# Designing a nanobody against FliK

The target comes from FliK, the bacterial flagellar hook-length control protein: MALRLSTGLRNMLLGTSSFKTIMQNGVIRIFPGVQPASADDGEGASPLLEITVSSGAFTPGTPTNGLNFAAPSAGACAKASGEVWSGAATTSGTAGWFRFYANDRTAGADTSHARFDGSVSTSGAQLNMSSTAITAGATTTIDSFVVTMPAS

The starting binder is a 124-residue nanobody: EVQLVESGGGLVQPGGSLRLSCAASGRTDGLLFMGWYRQAPGKGRELVAGIVIFLGATGYADSVKGRFTISRDNAKNTLYLQMNSLRPEDTAVYYCAFRGGDPDSPDDDYVEYWGQGTLVTVSS

The site on FliK combines helical residues, including Met12, Lys20, Thr21 and Ile22, with loops around Gln24, Thr59 to Thr64, Ala80 to Gly82 and Ala102 to Asp104. Numbering runs sequentially along each chain, without an antibody numbering scheme, and CDR1 to CDR3 are the nanobody's variable loops.

Nothing here is measured in an experiment: structures and binding effects alike are computed predictions. Each candidate is made from, and compared with, the best design so far, called the template.

(1) Arginine goes in place of Leu55 and isoleucine in place of Thr58, both in CDR2. The starting design cannot be placed reliably on FliK, so their original contacts are unknown. Does the binder become less sticky? Prediction: Yes, less sticky. This candidate has no reliable placement either, leaving no contacts to explain the decline.

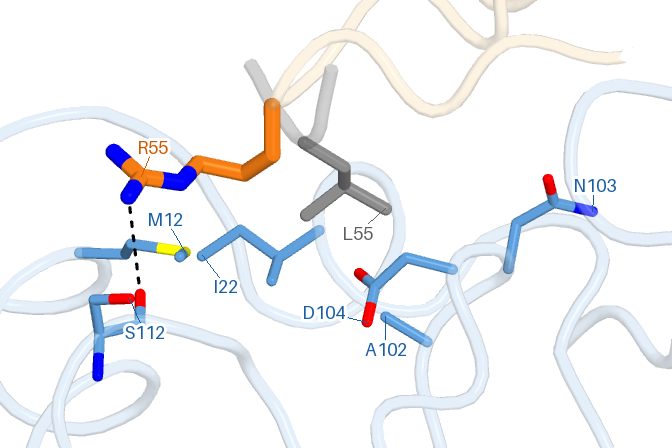
Arginine in place of Leu55 near target Met12 and Asn103, with the old side chain gray, the new one orange and target residues blue. Throughout, dashed lines are the polar contacts of just the one model drawn; the description keeps to bonds found in a majority of the models.

(2) Valine goes in place of Phe54 and phenylalanine in place of Leu55, again with the original contacts unknown. How would you describe the impact on binding? Prediction: Negative, most likely. Shifting the aromatic ring one place along CDR2 leaves the binding mode uncertain, and the template stays.

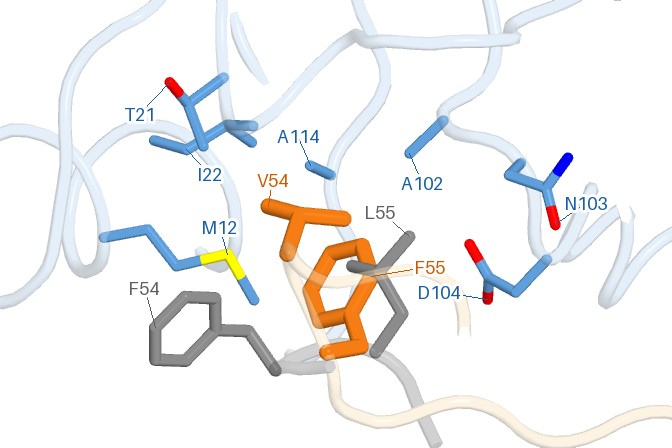
Valine in place of Phe54 and phenylalanine in place of Leu55, with target Met12, Ile22 and Asn103.

(3) Leucine goes in place of Phe54, whose contacts are unknown. How does affinity change? Prediction: Affinity rises. The nanobody now settles into a definite position, with Leu54 against target Met12, Ser17, Thr21 and Ile22. A flexible aliphatic side chain probably fits this partly hydrophobic patch better than a bulky ring. This candidate becomes the template.

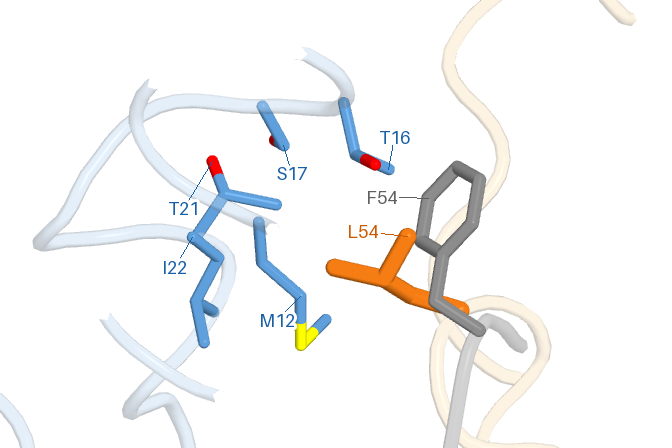
Leucine in place of Phe54, with target Met12, Ser17, Thr21 and Ile22.

(4) Tyrosine goes in place of Leu55, which rests against target Ala102 and Asn103. Does this improve complementarity at the interface? Prediction: No, binding worsens. The placement becomes uncertain again, perhaps because this template has trouble accommodating the larger ring. Leu55 stays.

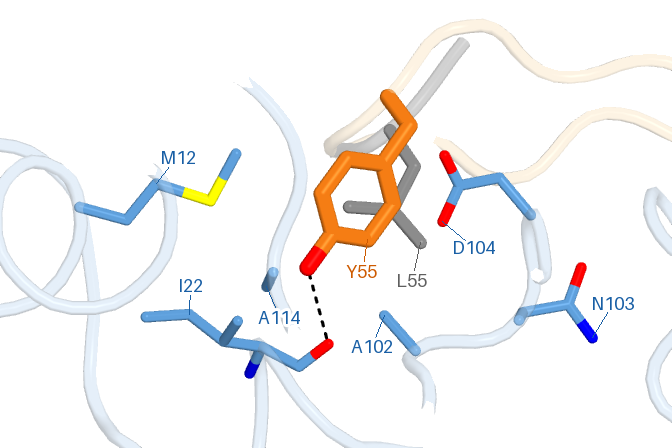
Tyrosine in place of Leu55, with target Met12, Ala102 and Asn103.

(5) Threonine goes in place of Ile51, whose backbone hydrogen-bonds to that of target Gly61, and tryptophan in place of CDR3's Asp109, which forms a salt bridge with target Lys20. Does the binder become less sticky? Prediction: No, about equally sticky. Thr51 keeps the backbone bond, while Trp109 finds no lasting partner. The salt bridge seems dispensable here, but neither substitution is kept.

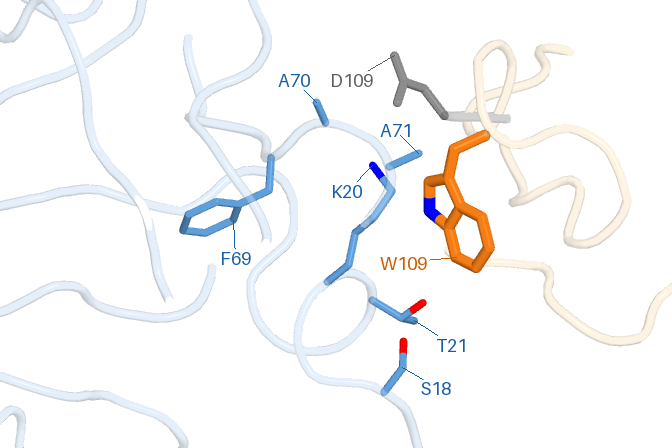
Tryptophan in place of Asp109, with target Lys20, Thr21 and Ala70.

(6) Leucine goes in place of Gly50, which grazes target Gly61 and Thr62, and valine in place of Leu54, which sits on the target's Met12 patch. What is the impact on binding? Prediction: Strongly negative, most likely. No dependable binding mode emerges. Leucine may crowd the target loop where glycine leaves room, though the shorter Val54 could contribute too.

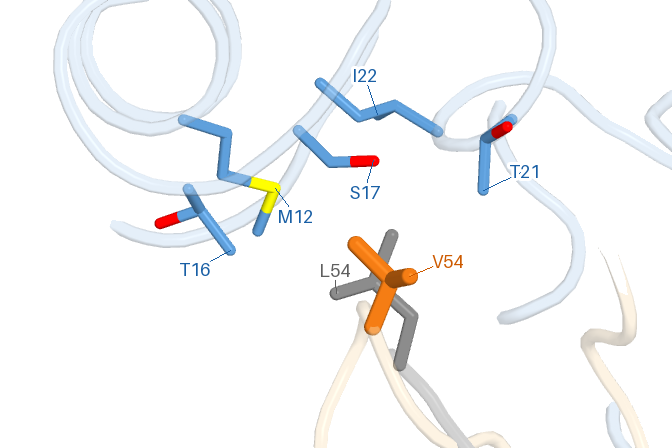
Valine in place of Leu54, with target Met12, Thr21 and Ile22.

(7) Valine goes in place of Leu54 on that same patch, and serine in place of Ala57, which touches target Asp104. What happens to affinity? Prediction: Affinity holds roughly steady. Val54 reaches only target Thr21, Ser57 brushes target Gly61, Asn103 and Asp104, and binder Ile51 loses its backbone bond. The contacts do not explain why these losses cost so little. Valine's tolerance here points toward Leu50 as the previous candidate's main problem. The template stays.

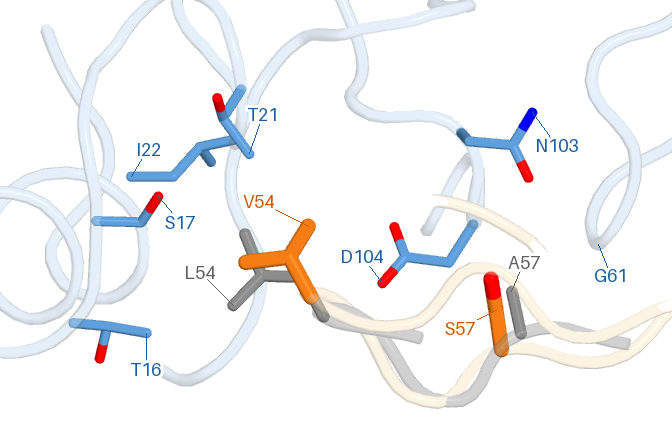
Valine in place of Leu54 and serine in place of Ala57, with target Thr21, Gly61 and Asp104.

(8) Serine goes in place of CDR1's Phe33 and glutamine in place of CDR3's Arg99. Both original residues lie against target Pro63. Does complementarity improve? Prediction: Yes, binding improves greatly. Ser33 still touches Pro63, and Gln99 hydrogen-bonds to target Asn25. In the nanobody framework, Tyr37 gains packing and a hydrogen bond with target Thr64, and Leu47 meets target Thr59. Binder Val52 and Ala57 let go of target Gly61 and Asp104, respectively. Smaller side chains may let the target loop settle against the framework, though neither substitution can be credited alone. Both enter the template.

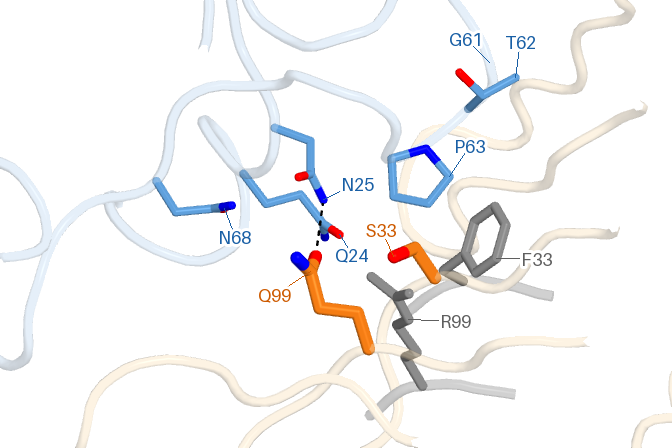
Serine in place of Phe33 and glutamine in place of Arg99, with target Asn25, Thr62 and Pro63.

(9) Leucine goes in place of Ile51, the backbone partner of target Gly61, and glutamate in place of Gly101, which has no lasting target contact. Does the binder become less sticky? Prediction: No, it becomes stickier. Leu51 keeps the bond and Glu101 gains no steady partner, so the contacts leave the improvement unexplained. Both substitutions are carried forward.

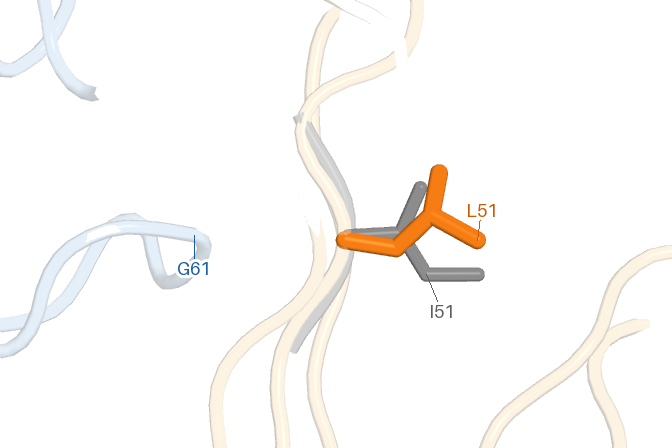
Leucine in place of Ile51, with target Gly61.

(10) Leucine goes in place of Thr28, which makes no persistent target contact, and tyrosine in place of Leu55, which touches target Asn103. How would you describe the impact? Prediction: Negligible, most likely. Leu28 remains unengaged. Tyr55 lies against target Met12 and Ala102 and hydrogen-bonds to the backbone of target Ile22. Binder Leu32 gains packing with target Gln24, Val52 trades target Asn103 for Thr62, and Leu54 loses target Ser17. Gains and losses may cancel, and the contrast with candidate 4 suggests that tyrosine's effect depends on its surroundings. Neither substitution is kept.

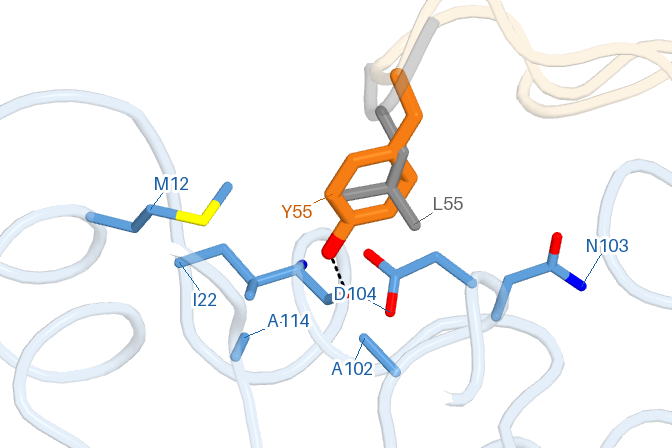
Tyrosine in place of Leu55, with target Met12, Ile22 and Ala102.

(11) Proline goes in place of Gly50, which skims target Gly61 to Pro63, and valine in place of Leu51, the backbone partner of Gly61. How does affinity change? Prediction: Affinity falls sharply. The nanobody can no longer be placed with confidence. Proline restricts the backbone and lacks an amide hydrogen, so it may distort this strand, although its effect is not separated from valine's.

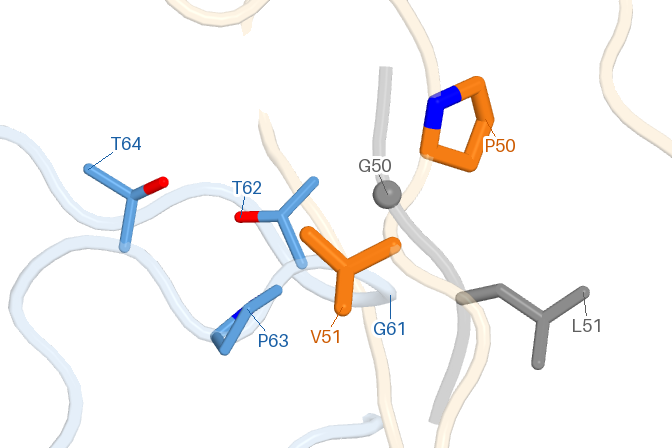
Proline in place of Gly50 and valine in place of Leu51, laid onto the template's pose beside target Gly61 to Thr64.

(12) Glutamine goes in place of Leu32, which lightly touches target Thr21 and Gln24, and isoleucine in place of Leu51, which bonds to target Gly61. Does complementarity improve? Prediction: No, binding worsens. Ile51 keeps the backbone bond, Gln32 hydrogen-bonds to target Gln24, and binder Tyr110 also meets Gln24. However, binder Asp109 loses its hold in this template: packing with target Ala80 and hydrogen bonds to the backbone of Ser81 and Gly82. That loss may outweigh the gains.

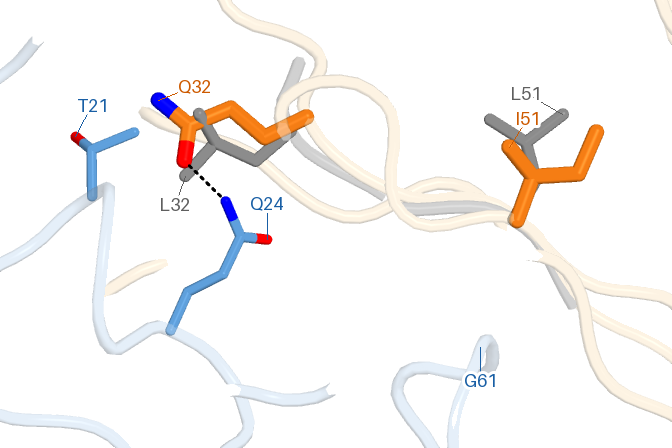
Glutamine in place of Leu32 and isoleucine in place of Leu51, with target Thr21, Gln24 and Gly61.

(13) Phenylalanine goes in place of both Leu32, beside target Thr21 and Gln24, and Leu51, bonded to target Gly61. Does the binder become less sticky? Prediction: Yes, much less sticky. Phe32 presses against Thr21 and Gln24, and Phe51 keeps the backbone bond. But binder Val52 loses target Gln24, and Asp109 loses its bond to target Gly82. One or both rings may push neighboring parts of the interface out of position.

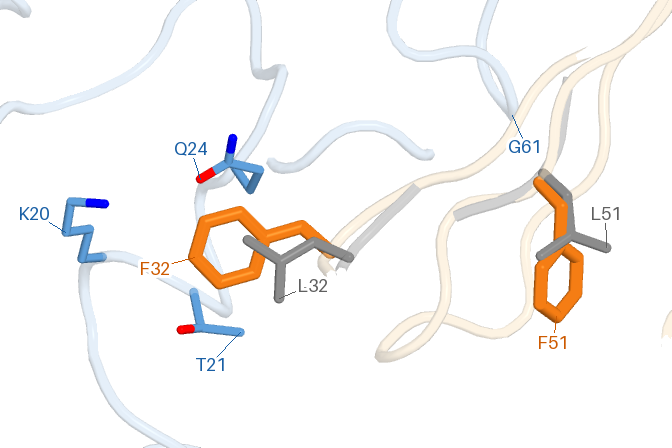
Phenylalanine in place of Leu32 and Leu51, with target Thr21, Gln24 and Gly61.

(14) Isoleucine goes in place of Ser33, which rests on target Pro63, and proline in place of Gly59, which grazes target Pro60 to Thr62. What is the impact on binding? Prediction: Strongly negative, most likely. Ile33 contacts target Asn25, Thr62 and Pro63, Pro59 contacts target Pro60 and Gly61, and binder Leu32 and Leu55 add packing. Yet binder Tyr37 and Leu51 lose their hydrogen bonds to the target loop, and Leu47 loses target Thr64. Extra packing apparently cannot make up for unseating that loop.

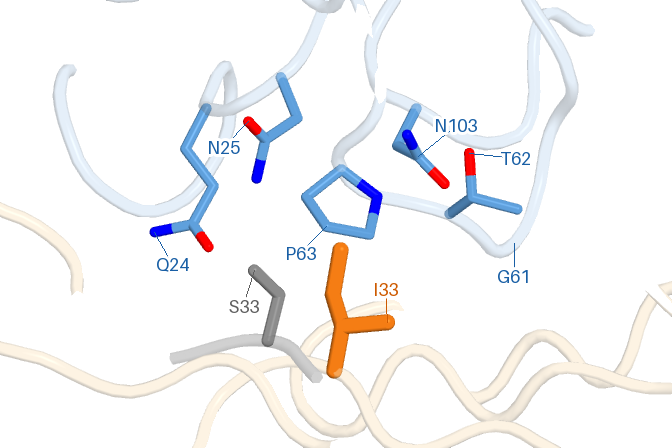
Isoleucine in place of Ser33, with target Asn25, Thr62 and Pro63.

(15) Serine goes in place of Leu54, which covers target Met12, Ser17, Thr21 and Ile22, and threonine in place of Gly59, which skims target Pro60 to Thr62. What happens to affinity? Prediction: Affinity falls steeply. No reliable placement remains. Small, polar serine probably gives up hydrophobic packing, and threonine may crowd the target loop, but their effects cannot be separated.

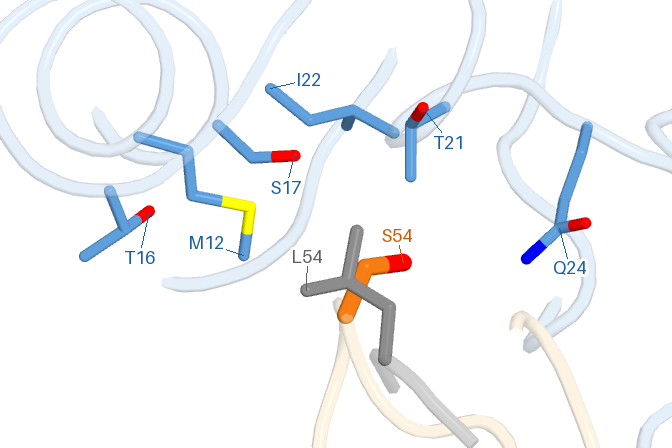
Serine in place of Leu54, with target Met12, Ser17, Thr21 and Ile22.

The best design is candidate 9, predicted to bind far better than the start. It carries the new residues Ser33, Leu51, Leu54, Gln99 and Glu101: EVQLVESGGGLVQPGGSLRLSCAASGRTDGLLSMGWYRQAPGKGRELVAGLVILLGATGYADSVKGRFTISRDNAKNTLYLQMNSLRPEDTAVYYCAFQGEDPDSPDDDYVEYWGQGTLVTVSS

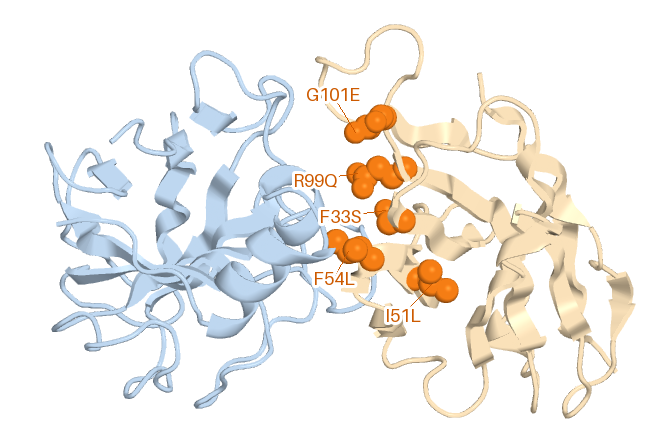
The whole final complex, with the target pale blue, the binder pale orange and side chains that differ from the start as orange spheres.

So what does FliK want from a binder? The predictions favor an aliphatic side chain at binder position 54, against the target's helical patch around Met12 and Ile22. Leucine has the clearest support, while valine is tolerated in one pairing.

They also favor a close fit to the target loop from Thr59 to Thr64, held by the binder's hydrogen-bonding Tyr37, hydrophobic Leu47 and Leu51 backbone. Small Ser33 and neutral, polar Gln99 are favored as a pair, as are Leu51 and Glu101. Around this core, binder Val52 and Leu55 meet target Asn103, Tyr110 lies against target Lys20 and Asn68, and Asp109, though replaceable in an earlier template, bonds to the target backbone at Ser81 and Gly82.

The predictions argue against replacing binder Gly50 or Gly59, adding bulk at 33, putting rings at 32 and 51, or making 54 small and polar, although all these warnings come from paired substitutions. Overall, they favor preserving the existing hydrogen bonds to the target's loops over adding packing at their expense.